Designing a minibinder against Gll0068

The target is the Gll0068 protein from Gloeobacter, or possibly one domain of it.

Target sequence: MHKMMSFQPQEKLTGVVELEHLQKLCEDDPAFEIELLQTFISDAEERLQQACLAVARGDCLALQQQAHQLSGASASVGAPAILFLARRLESGCCSGGFAEAPELCRRIGEHLEAVRAFAAQRRCSLQPG

Starting binder, 86 residues: MSEEKEVRPIFLGEFIKNAGSGTDEEISELVRKYGKELGLESLKKLKDQLEKLEEIAAKQYPDPDYRKALEEALKVLDELIKEEEQ

The two are predicted to dock like this:
Amino acid sequence: MHKMMSFQPQEKLTGVVELEHLQKLCEDDPAFEIELLQTFISDAEERLQQACLAVARGDCLALQQQAHQLSGASASVGAPAILFLARRLESGCCSGGFAEAPELCRRIGEHLEAVRAFAAQRRCSLQPG
Amino acid sequence: MSEEKEVRPIFLGEFIKNAGSGTDEEISELVRKYGKELGLESLKKLKDQLEKLEEIAAKQYPDPDYRKALEEALKVLDELIKEEEQ
């Protein structure tokens, strides 16, 4: 079995979310953590959709703007794989990186699905009933 | 099921959405919008949280726009804290 795309060490780091960072930022309050993650997920999905549209229409500036915002949000919540991919998306679009952009967007979407699953599991743990 | 909203989580979420592109005025308006609903203790906790974001930015994400947004947010937050201490 063989992977068809480039392997990136930082993208393969363990942990979808750096939980210790998120816990410290949110004062070890799981409800606070979940609220912040939900806001991040909602924003990141919108930015990813706008990035995909920018790729489809060849709009490098729009792509850079969305990737830049996604990078900052990812750093804030401690989502290192998304941060890495967003930085690469941002830096590569005007240097011939448009060929790579659809794949980077797809991989960002996969990691966002993982963050969504993580947040959902934590929310269920807080509401026993 | 009723959802009770805490102002600090909502503010922090809105801040991270806007920090990379927000003007000083937009960041100031954001802080005042949510900050005037917070008492002194909560304002101080929010300040501690933004200072933690400053540490992360310096170490892992040294971006000028993000740093400028944090500086403006902390400036306005300090003003609100001083007003509450009076």
């Amino acid at each position: 079995m063989h992977k068809m795309m480039s392997f990136q060490p930082q993208e393969k780091l363990t942990g979808v979310v750096e939980l210790e960072h998120l816990q410290k930022l949110c004062e070890d309050d799981p409800a606070f953590e979940i609220e912040l993650l939900q806001t991040f997920i909602s924003d990141a999905e919108e930015r990813l959709q706008q990035a995909c549209l920018a790729v489809a229409r060849g709009d490098c500036l729009a792509l850079q703007q969305q990737a830049h915002q996604l990078s900052g949000a990812s750093a804030s919540v401690g989502a290192p794989a998304i941060l890495f991919l967003a930085r690469r998306l941002e830096s590569g679009c005007c240097s011939g990186g448009f060929a790579e952009a659809p794949e980077l967007c797809r991989r960002i979407g996969e990691h966002l699905e993982a963050v969504r699953a993580f947040a959902a599991q934590r929310r269920c743990s807080l509401q026993p009933g | 099921m009723s959802e009770e909203k805490e102002v600090r989580p909502i503010f922090l979420g809105e801040f991270i959405k806007n920090a990379g592109s927000g003007t000083d005025e937009e960041i100031s308006e954001l802080v005042r919008k949510y900050g005037k609903e917070l008492g002194l203790e909560s304002l101080k906790k929010l300040k501690d949280q933004l200072e933690k974001l400053e540490e992360i930015a310096a170490k892992q994400y040294p971006d000028p726009d993000y740093r400028k947004a944090l500086e403006e947010a902390l400036k306005v937050l300090d003003e609100l804290i001083k007003e509450e201490e009076q």

The site is mostly helical. It includes target residues H21 to E27, a stretch from F32 to R47, another from H68 to V77, and L83 and R87. All structures and outcomes here are computed predictions; none comes from an experiment. Each mutation is made in the binder, on the best design so far, which is initially the starting sequence.

1. Is R8I, in binder helix 1, predicted to be favourable or unfavourable for binding? Result: Strongly unfavourable. R8 forms a salt bridge with target E27 and lies against target F32. Isoleucine is shorter and uncharged, so it cannot supply that bridge, and the variant has no reliably modelled binding position. R8 stays.

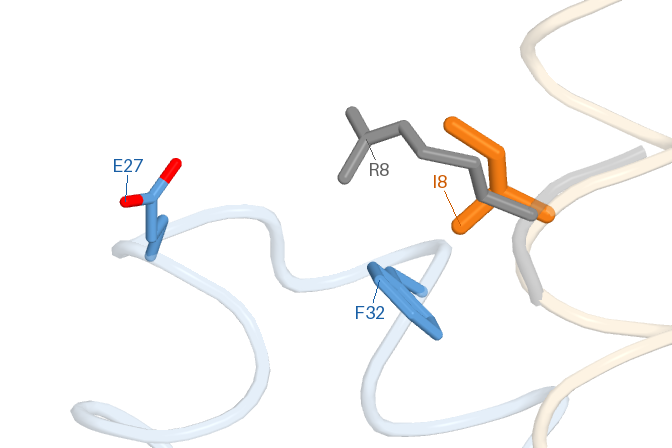
R8I beside target E27 and F32, with the old side chain gray, the new one orange and target residues blue. Throughout, dashed lines are the polar contacts of just the one model drawn; the description keeps to bonds found in a majority of the models.

2. True or false: L12S, also in helix 1, is predicted to favour binding? Result: False; it is expected to weaken binding greatly. L12 nestles among target L25, F32 and L36, and with serine the model finds no convincing complex. A small polar side chain probably leaves this hydrophobic patch poorly covered. L12 stays.

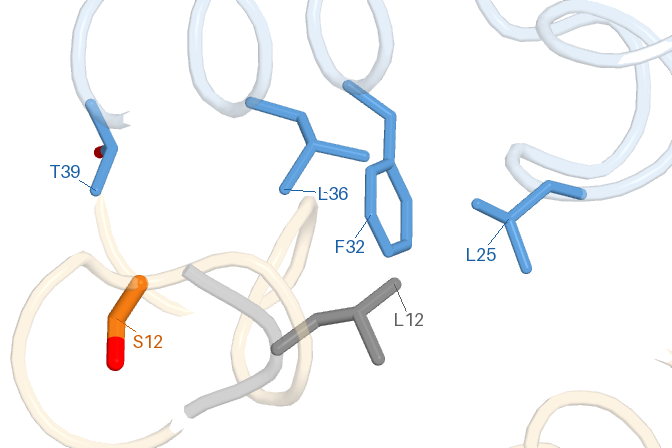
L12S, laid onto the earlier design's pose, with target L25, F32, L36 and T39.

3. Does Q49E, in helix 3, compromise predicted binding? Result: Yes, severely. Q49 hydrogen-bonds to the backbone of target L25 and touches target F32, whereas the variant cannot be placed with confidence. Glutamate has nearly the same shape, but it lacks the amide that can donate to a backbone carbonyl and may bring negative charge near target E27. Q49 stays.

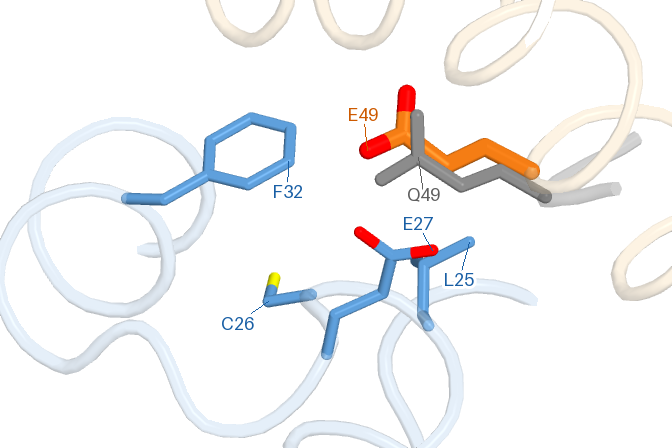
Q49E with target L25, C26, E27 and F32.

4. Does Q60I, in helix 3, undermine the predicted binding of the best design so far? Result: No, it keeps pace. The backbone of Q60 hydrogen-bonds to target R87, while I60 instead rests against target L83. Binder Y61 also loses its hydrogen bond to the backbone of target G72. The new packing may offset these losses, but with no net gain, Q60 is retained.

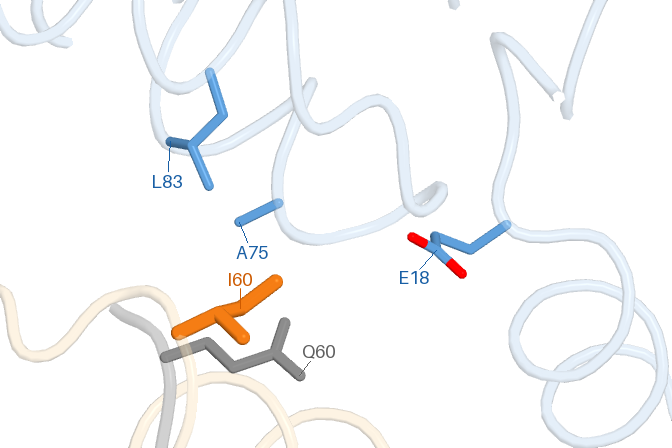
Q60I with target E18, A75 and L83.

5. Is R8E, in helix 1, expected to give weaker binding than the best design so far? Result: Yes, much weaker binding is predicted. E8 still touches target F32, but the salt bridge to target E27 is gone. Binder K52 now pairs with E27 and bonds to the backbone of target K24, while binder D48 comes close to E27, like charge against like. Together with R8I, this suggests that position 8 needs its positive charge. R8 stays.

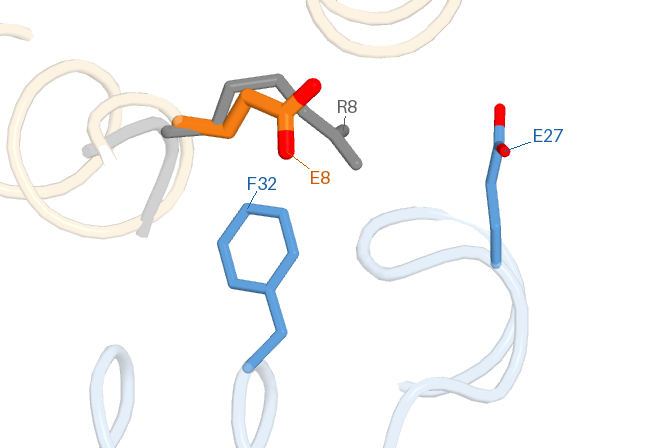
R8E with target E27 and F32.

6. Is Q49Y, in helix 3, expected to be favourable or unfavourable for binding? Result: Highly unfavourable. No dependable complex emerges to replace the one in which Q49 meets the backbone of target L25 and the ring of target F32. Tyrosine can donate a hydrogen bond, but its bulky ring probably cannot do so from the same place. Both substitutions point to a need for glutamine's particular size and amide, and it stays.

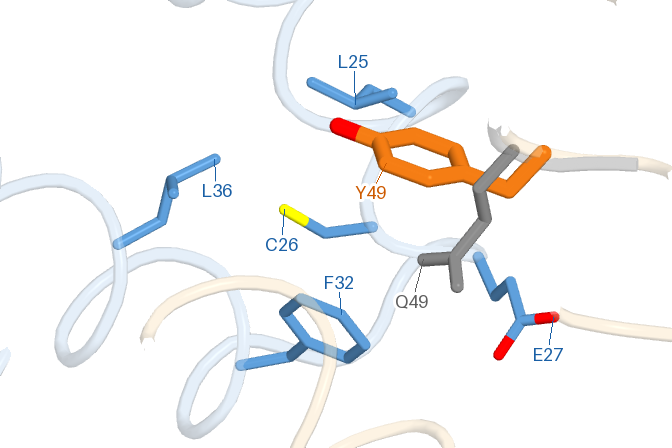
Q49Y, laid onto the earlier design's pose, with target L25, C26, E27, F32 and L36.

7. True or false: Y66L, in helix 4, would favour binding in the model? Result: False; predicted binding is far poorer. Y66 hydrogen-bonds to target S76. Leucine has neither the hydroxyl nor the reach for that bond, which may be why the variant's placement on the target becomes uncertain. Y66 stays.

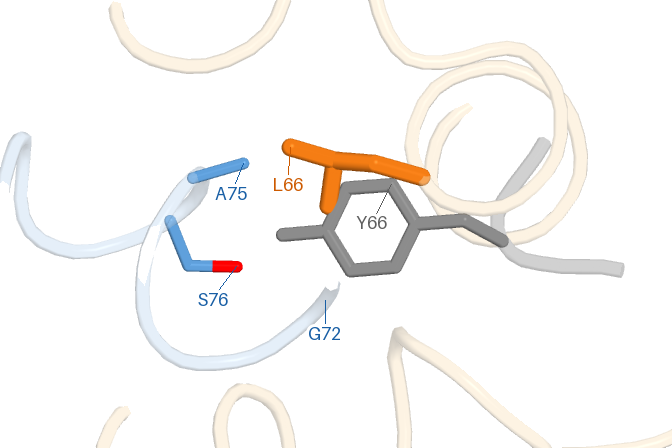
Y66L with target G72, A75 and S76.

8. Does Y61N, in the loop between helices 3 and 4, compromise computed binding? Result: Yes, badly. Y61 spreads over target S71, G72, A75 and L83 and hydrogen-bonds to the G72 backbone; N61 touches only A75. Binder E55, P62 and D63 gain contacts with target K24, R87 and H68, respectively, but these apparently cannot replace the ring's broad coverage. Y61 stays.

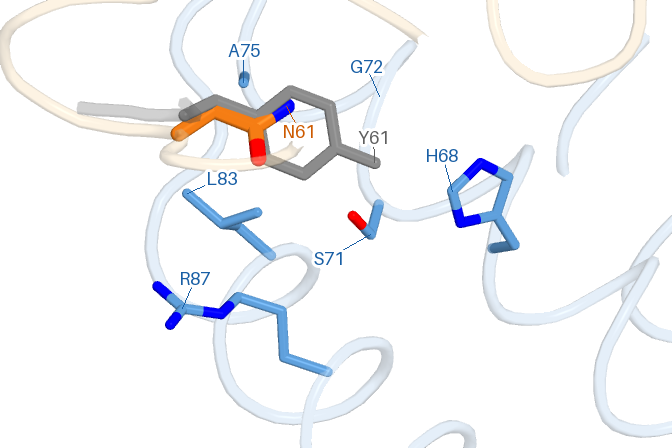
Y61N with target H68, S71, G72, A75, L83 and R87.

9. Does A19I, in helix 1, undermine predicted binding? Result: No, it improves on it. A19 has no consistent contact with the target, while I19 reaches target G72. Glycine has no side chain, so it leaves an exposed patch of helix that a larger nonpolar residue can plausibly cover. A19I is carried forward.

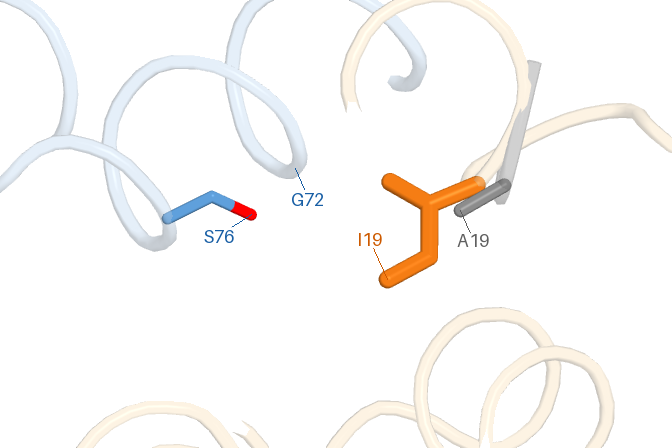
A19I with target G72 and S76.

10. Is the variant with I16A, in helix 1, predicted to bind less well than the best design so far? Result: Yes, far weaker binding is expected. I16 sits against target L36 and S76, whereas A16 touches only target A73. Binder D65 also loses its hydrogen bond to target H68, although binder K5 gains a salt bridge with target D29. The smaller side chain likely leaves a gap in the interface. I16 stays.

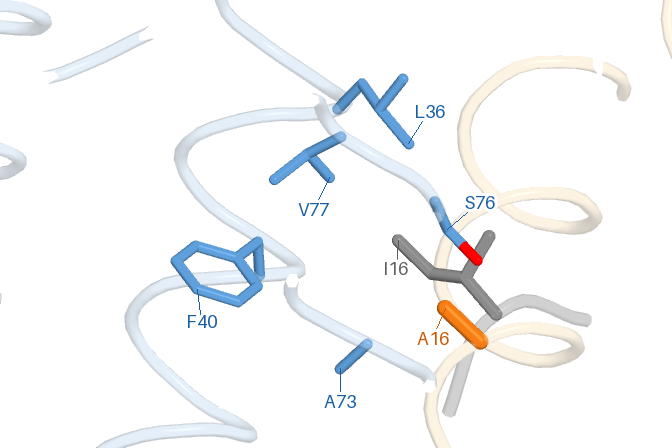
I16A with target L36, F40, A73, S76 and V77.

11. Is G20N, in the loop after helix 1, predicted to be favourable or unfavourable for binding? Result: Strongly favourable. G20 only grazes target H68, but N20 lies against it and hydrogen-bonds to its backbone. The backbone of binder K17 also gains a hydrogen bond to target R47. The added amide probably helps anchor the loop to the target helix. G20N joins A19I in the best design so far.

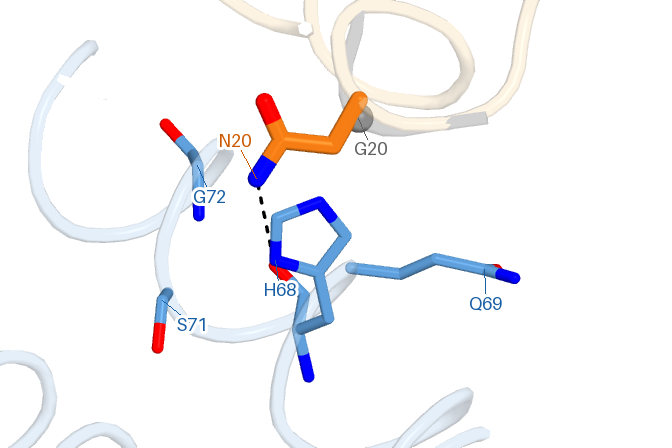
G20N with target H68, Q69, S71 and G72.

12. True or false: Y61K, in the loop before helix 4, is expected to favour binding? Result: False; predicted binding is weaker. Y61 at this stage covers target S71, G72, A75, L83 and R87, while K61 makes only a backbone hydrogen bond to R87. Binder N20 gains contacts, but binder I16, K17 and I56 each lose one. As with asparagine, losing the flat aromatic surface seems the likeliest cause. Y61 stays.

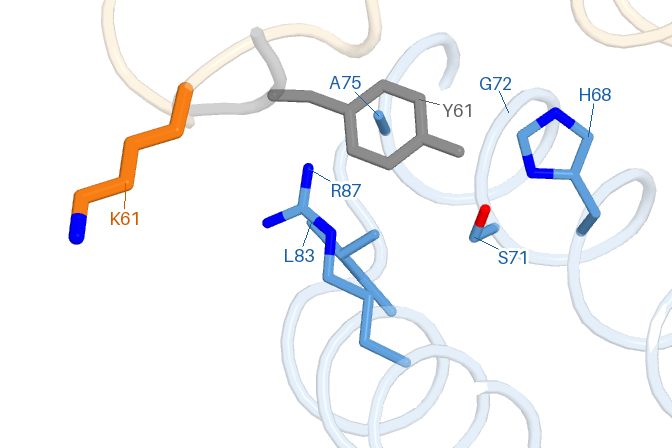
Y61K with target H68, S71, G72, A75, L83 and R87.

13. Does L12E, in helix 1, compromise modelled binding? Result: Yes, heavily. The model no longer settles on a credible complex. Glutamate would put a charge where leucine meets target L25, F32 and L36, and burying a charge is costly. Since serine also fares poorly, this position appears to need nonpolar bulk. L12 stays.

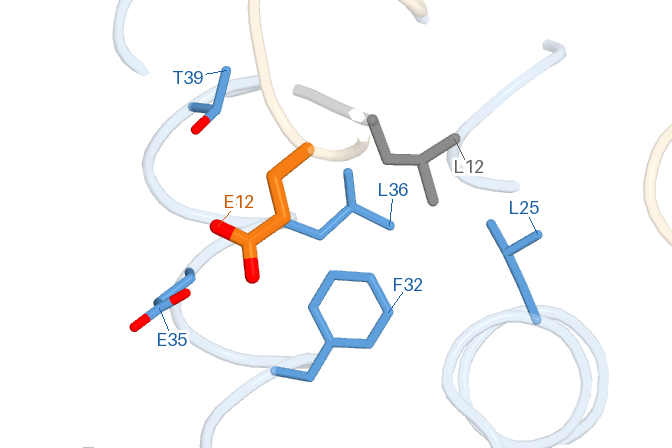
L12E with target L25, F32, E35, L36 and T39.

14. Does Y66K, in helix 4, undermine the expected binding of the best design so far? Result: Yes, by a wide margin. Y66 here rests on target G72 and hydrogen-bonds to target S76; K66 makes no lasting target contact. Binder N20 gains contacts, while binder K17, I56 and Y61 each lose one. Neither leucine nor lysine substitutes, suggesting that a rigid ring tipped with a hydroxyl suits this spot. Y66 stays.

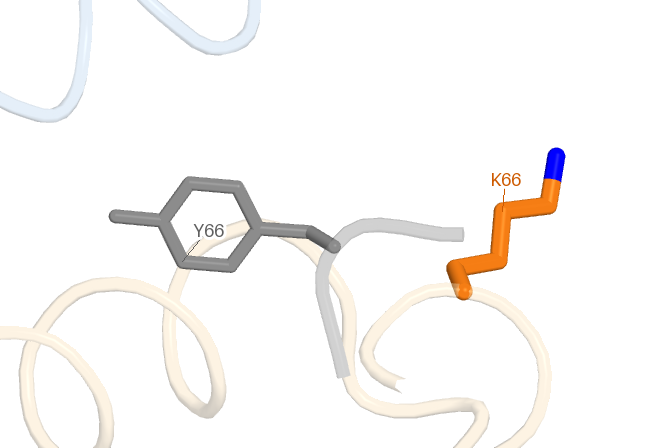
Y66K, with the old binder laid onto the new pose.

15. Is weaker binding expected with N20D, in the loop after helix 1? Result: Yes, binding is predicted to be much weaker. D20 still lies against target H68, now bonding to it through its own backbone, and also bonds to the backbone of target G72. The contacts alone do not explain so large a drop. Possibly the lost side-chain bond to the H68 backbone matters, or a charge is costly this close to the target helix. N20 stays.

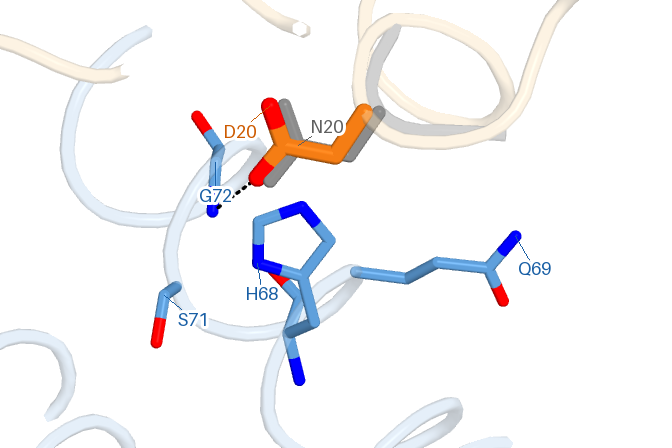
N20D with target H68, Q69, S71 and G72.

16. Is S21Q, in the same loop, predicted to be favourable or unfavourable for binding? Result: Neither; it looks neutral. S21 touches target Q69, and Q21 keeps that contact and adds a hydrogen bond to it. Such a bond may do little more than replace bonds to water. S21 is retained.

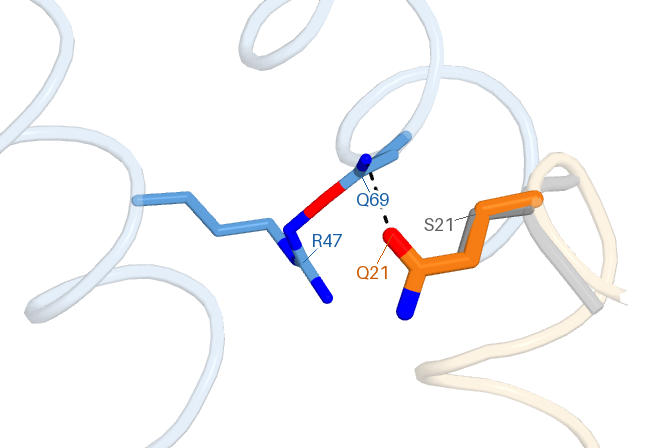
S21Q with target R47 and Q69.

The best design overall is A19I/G20N, predicted to bind far better than the starting design, with a confidently modelled interface.

Final sequence: MSEEKEVRPIFLGEFIKNINSGTDEEISELVRKYGKELGLESLKKLKDQLEKLEEIAAKQYPDPDYRKALEEALKVLDELIKEEEQ

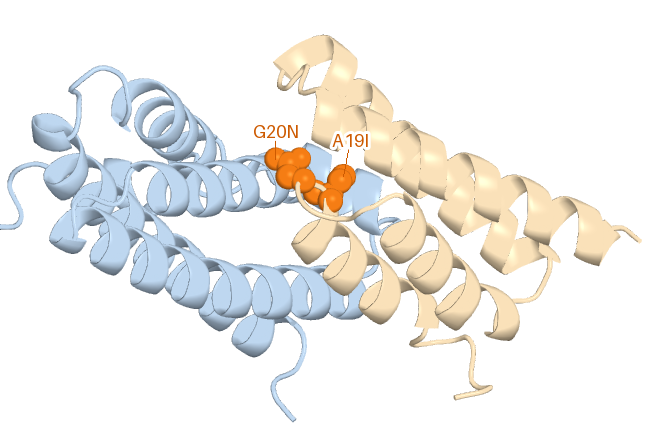
The final complex, with the target pale blue, the binder pale orange and side chains that differ from the start as orange spheres.

What does this target want from a binder? Around target L25, F32 and L36, the predictions favour substantial nonpolar side chains at binder positions 12 and 16. Beside them, they favour arginine at 8 to pair with target E27 and glutamine at 49 to bond with the target L25 backbone. Along target H68 to S76, they favour tyrosines at 61 and 66, isoleucine at 19 over G72, and asparagine's neutral amide at 20 against H68. Binder positions 21 and 60 each tolerate the substitution tried, without benefit.

The predictions argue against shrinking the nonpolar residues, replacing either tyrosine, removing the charge at 8, putting a bulky ring at 49, or introducing an acidic side chain at 8, 12, 20 or 49.